Student: Which surface does the nanobody cover on this target, an integron-associated effector binding protein domain-containing protein from the Terrabacteria group?

The target sequence is: MIDYTLEHKSPFILAAYGFPIQASLQDYRSLALEREIFESSLQKDGRLAKLKKRAKNEREWSVHKDYLGKPWNYFAVESRKELKDDCRLLKFPESNYIVISDTAAKGKIFEHLSHQAFRKILPKVMDYTYLGGPHLAYRQERPDGSYYGEIWLPVVKT

The starting binder is: QVQLQESGGGLVQPGGSLRLSCAASGFGDGPYAMSWVRQAPGEGREWVSSIGSGTGSTYYADSVKGRFTIARDNVKNTLYLLMDSLKSDDTAVYYCARIQLTPGDKFKKYWGQGTQVTVSS

Structure prediction before any mutation:
Amino acid sequence: MIDYTLEHKSPFILAAYGFPIQASLQDYRSLALEREIFESSLQKDGRLAKLKKRAKNEREWSVHKDYLGKPWNYFAVESRKELKDDCRLLKFPESNYIVISDTAAKGKIFEHLSHQAFRKILPKVMDYTYLGGPHLAYRQERPDGSYYGEIWLPVVKT
Amino acid sequence: QVQLQESGGGLVQPGGSLRLSCAASGFGDGPYAMSWVRQAPGEGREWVSSIGSGTGSTYYADSVKGRFTIARDNVKNTLYLLMDSLKSDDTAVYYCARIQLTPGDKFKKYWGQGTQVTVSS
């Protein structure tokens, strides 16, 4: 059984810091390392605490979105308002999404969701098309220390 | 003048053990991660294991989990891969790789020269 849902989402905004991806986009392990290193840098220089202070909830987002023709990854939180600092606001319009959810350890959840979405589920989805635009994933800690996460792929009807 | 130099490869029988080393020199102080990646003849590169500089979190490919251990000696600036219960399909050139965060939030990747591991009767 393929474990995904089709969900319609209202517009939303994420506040984010990002980096240009160096790894191959199909190399989910290397992307996970880049995300981990970048997050550590945000923690060390105070940007992580600043970002989390404005967050609406406990969700930690990883966003893949092109910027100036280059692939970028962002560490992001849901935000109610615009800020006058060095973070970027990522704005997402009303859209339909394929949503895939699962649980895993903190360091594995985003890599795991990407593998499930792009290697297992999307190739078998016939009624909707992911056009290679942005995709988003969030993680949230569960009481037992594992992480629940979702990956959201914006799609159009085929 | 950054450098990654692997050593410790060799010929070993199935079920045997090896320890690979990767000496790093010339790198700056920014955050980084280190990985072992292997390549069998005629195959693409396969990620084996990684360790981050911050938390020291370790990660393993499913094919090596429970048999291989990645470790880092920060005093000697050396990465290790402890390989136990070796199988013939572990035969490959093993590369050390480093992903370094540089100023401006940009990553740069470095590779060592590789060390041959051969598991054969």

Tutor: Mostly a helical face running from target R29 to R47, with hydrophobic L33, I37 and F38 among polar and charged neighbours, plus nearby strand and loop residues. Numbering is sequential along each chain, with no antibody scheme. All structures and binding outcomes here are computed, and none has been tested by experiment. Each mutant is made from, and compared with, the best design so far, the incumbent.

Student: Tell me whether Y to L at position 32, in CDR1, affects binding.

Tutor: It seems to: predicted binding weakens sharply. Binder Y32 only grazes target I37, yet with leucine the model finds no reliable placement for the binder. That slight contact doesn't explain so large a loss.

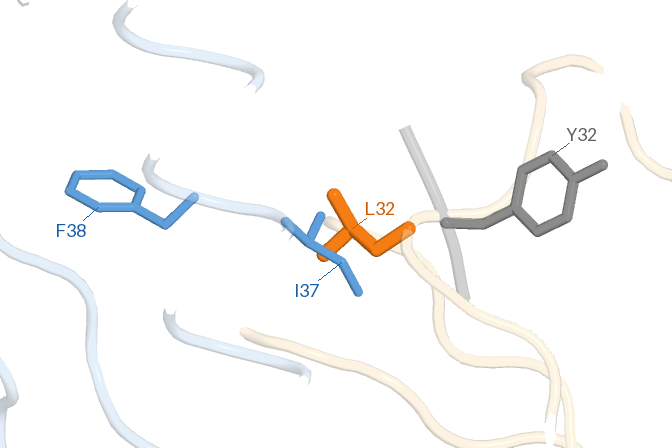
Y to L at position 32, overlaid on the incumbent's pose near I37 and F38, with the old side chain gray, the new one orange and target residues blue. Dashes in these pictures mark polar contacts in a single prediction; the text follows the consensus of the predictions, so the two can differ.

Student: Say whether Y to T at position 32 raises binding.

Tutor: It doesn't; predicted binding falls. Threonine brushes target I37 much as tyrosine does, so the contacts offer no explanation. Perhaps the aromatic ring supports the binder's own loops in a way neither replacement can.

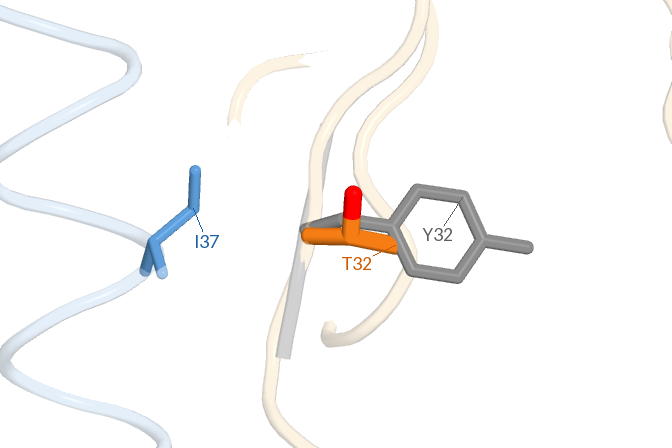
Y to T at position 32, beside target I37.

Student: Which direction does affinity move with D to N at position 105, in CDR3?

Tutor: Downward, in the prediction. Binder D105 rests against target F38 and forms a salt bridge with target R47. Asparagine, similar in size but neutral, keeps the packing and loses the bridge, suggesting that this charge pair matters.

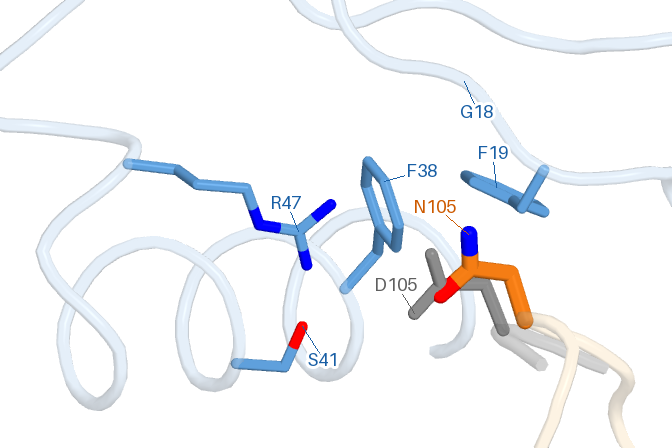
D to N at position 105, with target F38 and R47.

Student: Would you expect D to Y at position 105 to destabilise the complex?

Tutor: Yes, it is likely to be greatly destabilised, and the binder no longer docks convincingly. A bulky, neutral ring cannot replace the salt bridge to target R47, and may fit poorly beside target F38.

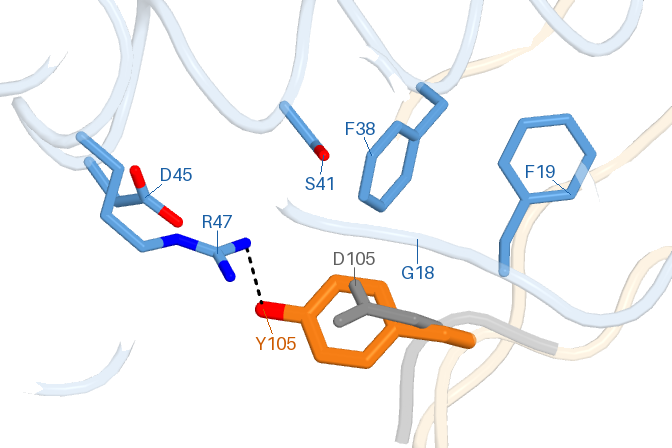
D to Y at position 105, among target F38, D45 and R47.

Student: How is the thermodynamic favourability of binding affected by F to K at position 107, in CDR3?

Tutor: It is predicted to drop steeply. Binder F107 nestles among target F19, Q22, E34 and I37, whereas the lysine mutant has no dependable pose. Despite the nearby acid, a flexible, charged chain is probably a poor substitute for a flat ring.

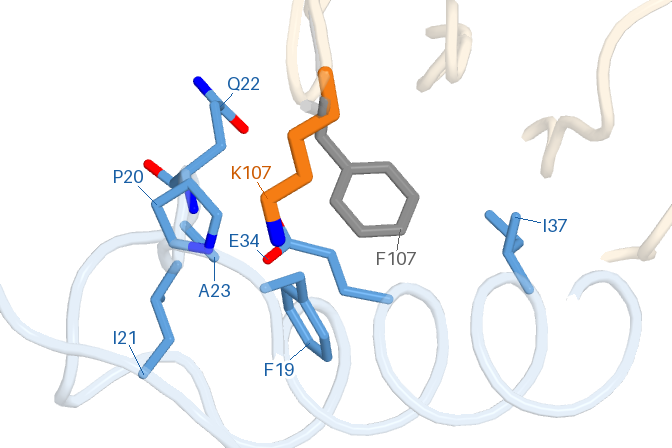
F to K at position 107, overlaid on the incumbent's pose with target F19, Q22, E34 and I37.

Student: Does L to N at position 101, also in CDR3, affect binding?

Tutor: It seems to: modelled binding is much weaker. Binder L101 lies against target I37, as do binder A33 and I99. With asparagine the binding arrangement becomes uncertain, plausibly because a polar amide suits that hydrophobic cluster badly.

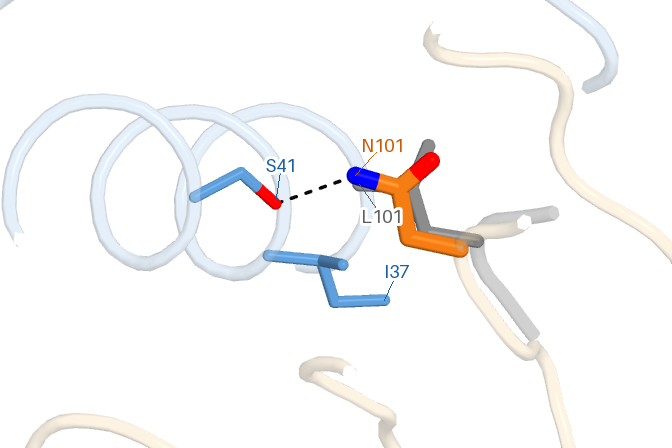
L to N at position 101, near target I37 and S41.

Student: Does S to I at position 50, in CDR2, raise binding?

Tutor: No, it lowers predicted binding. Serine contacts target L33, while isoleucine reaches both L33 and target R29. The branched side chain may crowd a spot suited to something small, though the contacts alone don't establish that.

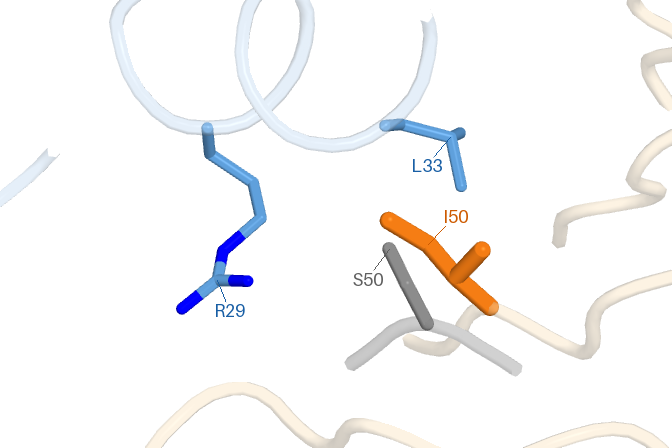
S to I at position 50, with target R29 and L33.

Student: Which way does affinity move with D to E at position 105?

Tutor: Downward, by the computation. Glutamate keeps the charge but holds no lasting contact with the target, losing both F38 and R47. Binder S53 gains packing against target I37 without making up the difference. The extra methylene apparently puts the carboxylate out of position.

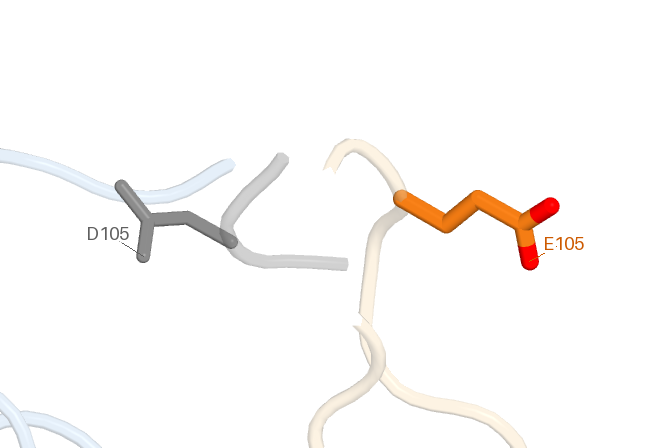
D to E at position 105, with the incumbent overlaid on the mutant's pose.

Student: Would you expect S to D at position 57, in CDR2, to destabilise the complex?

Tutor: No, predicted stability stays about the same. Serine only skims target E36, and aspartate makes no persistent contact, so there seems little to lose here. With no gain either, the starting design remains the incumbent.

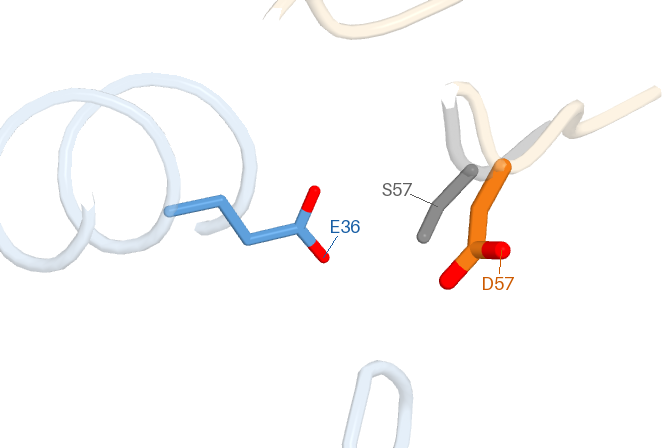
S to D at position 57, near target E36.

Student: What happens to the favourability of binding with Y to F at position 59, in CDR2?

Tutor: It goes far down in the model. Binder Y59 lies against target R29, E36 and G107 and hydrogen-bonds to E36. Phenylalanine lacks only the hydroxyl, yet no trustworthy pose emerges. A large ring with no polar tip may be ill suited to these charged surroundings.

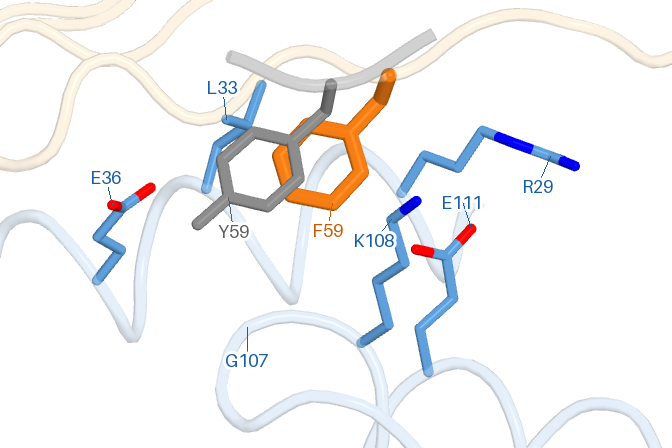
Y to F at position 59, among target R29, E36 and G107.

Student: Tell me whether D to G at position 105 affects binding.

Tutor: It appears to: predicted binding weakens. Without a side chain, glycine gives up target F38 and R47 and only brushes target F19 and P20. Binder I99 picks up target L33, but that apparently doesn't compensate.

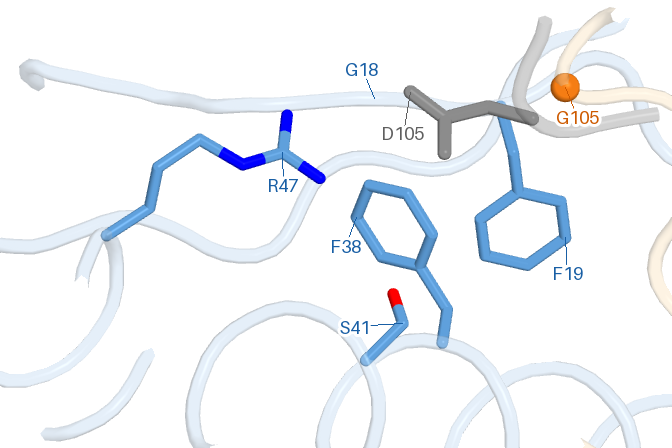
D to G at position 105, with target F19, F38 and R47.

Student: Say whether F to P at position 107 raises binding.

Tutor: It doesn't; computed binding falls a long way. The ring's contacts with target F19, Q22, E34 and I37 give way to a complex the model cannot settle. Proline removes the aromatic surface and constrains the backbone, and either could be responsible.

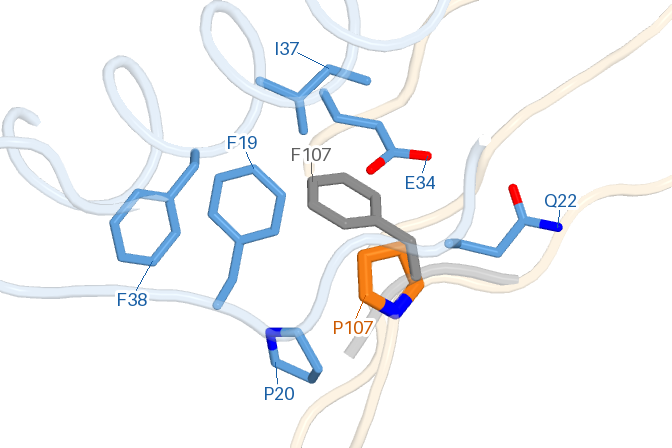
F to P at position 107, overlaid on the incumbent's pose beside target F19, Q22, E34 and I37.

Student: Where does affinity go with Y to V at position 59?

Tutor: Predicted affinity goes down. Valine keeps just a glancing contact with target R29 and loses target E36 and G107, probably being too short and nonpolar to engage them. The contacts don't explain why it fares less badly than phenylalanine.

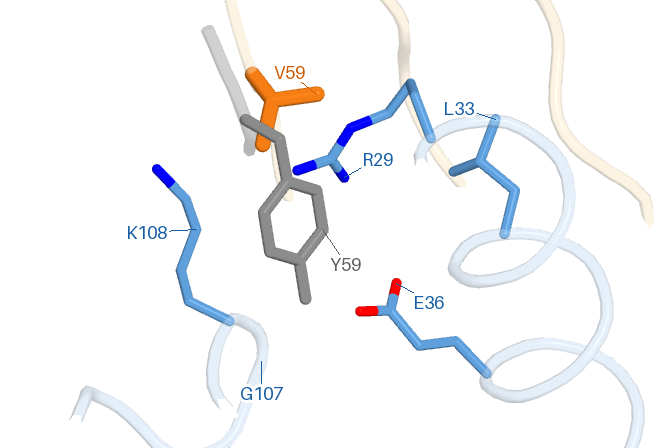
Y to V at position 59, with target R29, E36 and G107.

Student: Would you expect Y to E at position 59 to destabilise the complex?

Tutor: No, stability is expected to stay roughly level. Glutamate trades tyrosine's packing and hydrogen bond for salt bridges with target R29 and K108. This position seems to need a polar interaction, which phenylalanine and valine cannot supply, but more than one kind will serve. The incumbent keeps Y59.

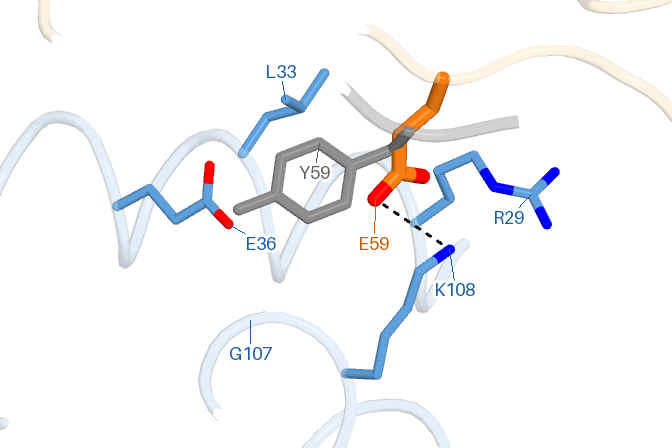
Y to E at position 59, among target R29, E36 and K108.

Student: How does D to K at position 105 affect the favourability of binding?

Tutor: It goes down heavily in the prediction, and no credible pose remains. Lysine would put a positive charge where aspartate pairs with target R47, so attraction presumably turns into repulsion.

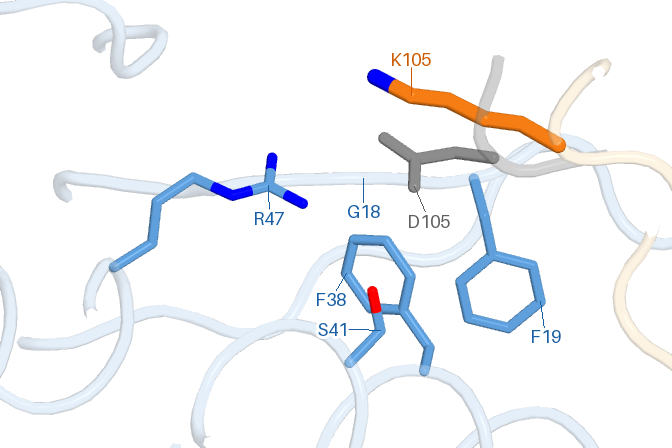
D to K at position 105, near target F38 and R47.

Student: Tell me whether F to H at position 107 affects binding.

Tutor: It seems to: predicted binding improves, and this mutant becomes the incumbent. Histidine preserves the packing against target F19, Q22, E34 and I37 and adds a hydrogen bond to the E34 backbone. Unlike lysine or proline it is flat and aromatic, and its ring nitrogens probably suit this partly polar site. Other new contacts may contribute: binder P31 meets target S40, binder S53 hydrogen-bonds to that same serine, and binder I99 reaches target L33.

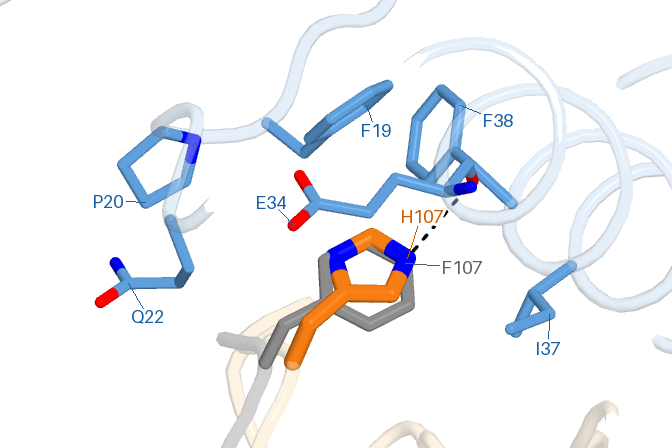
F to H at position 107, among target F19, Q22, E34 and I37.

Student: With binder H107 carried forward, say whether K to Y at position 109, in CDR3, raises binding.

Tutor: It does, by a large predicted margin, so the mutation is kept. Lysine hardly reaches target S30, whereas tyrosine lies against target Q22, S30 and E34 and hydrogen-bonds to E34. The likely advantage is a broad, rigid ring that covers the surface while presenting its hydroxyl to a partner.

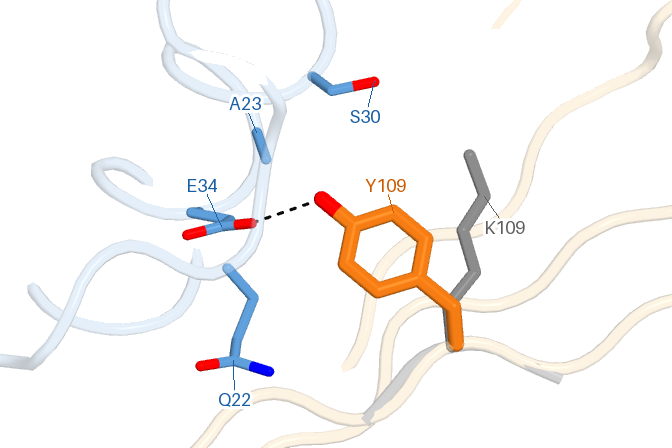
K to Y at position 109, with target Q22, S30 and E34.

Student: Which design comes out best overall?

Tutor: The one combining F to H at position 107 with K to Y at position 109. Its predicted binding is far better than the starting design's, and its interface is modelled with confidence.

Its sequence is: QVQLQESGGGLVQPGGSLRLSCAASGFGDGPYAMSWVRQAPGEGREWVSSIGSGTGSTYYADSVKGRFTIARDNVKNTLYLLMDSLKSDDTAVYYCARIQLTPGDKHKYYWGQGTQVTVSS

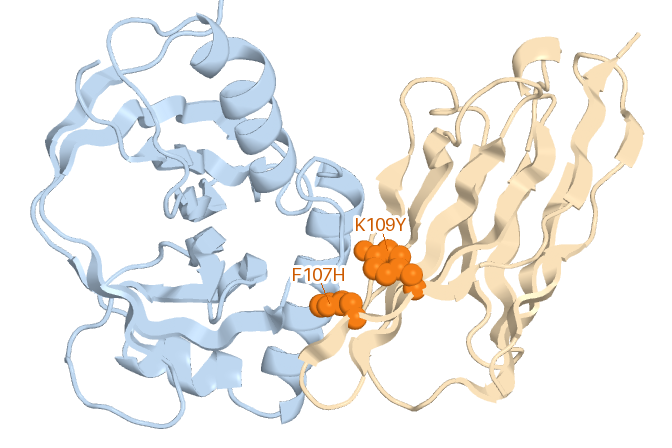
The whole final complex, with the target pale blue, the binder pale orange and the side chains that differ from the start as orange spheres.

Student: So what does this target want from a binder?

Tutor: The predictions favour aromatic rings that can also hydrogen-bond around target E34, as binder H107 and Y109 do. They favour hydrophobic cover for target I37 from binder L101; binder A33 and I99 share that patch, though their importance is untested. Opposite target R47 they favour aspartate at binder position 105, where length seems to count along with charge. At binder position 59, tyrosine and glutamate do about equally well, each finding polar partners. Binder Y32 and the small S50 are best retained, while position 57 tolerates aspartate.

They disfavour lysine or proline at binder position 107, asparagine at 101, the nonpolar phenylalanine or valine at 59, and every replacement tried at 105, especially tyrosine and lysine. Extra contact alone is no guarantee, as isoleucine at 50 shows. The modelled gains come where close packing and a well-placed hydrogen bond go together.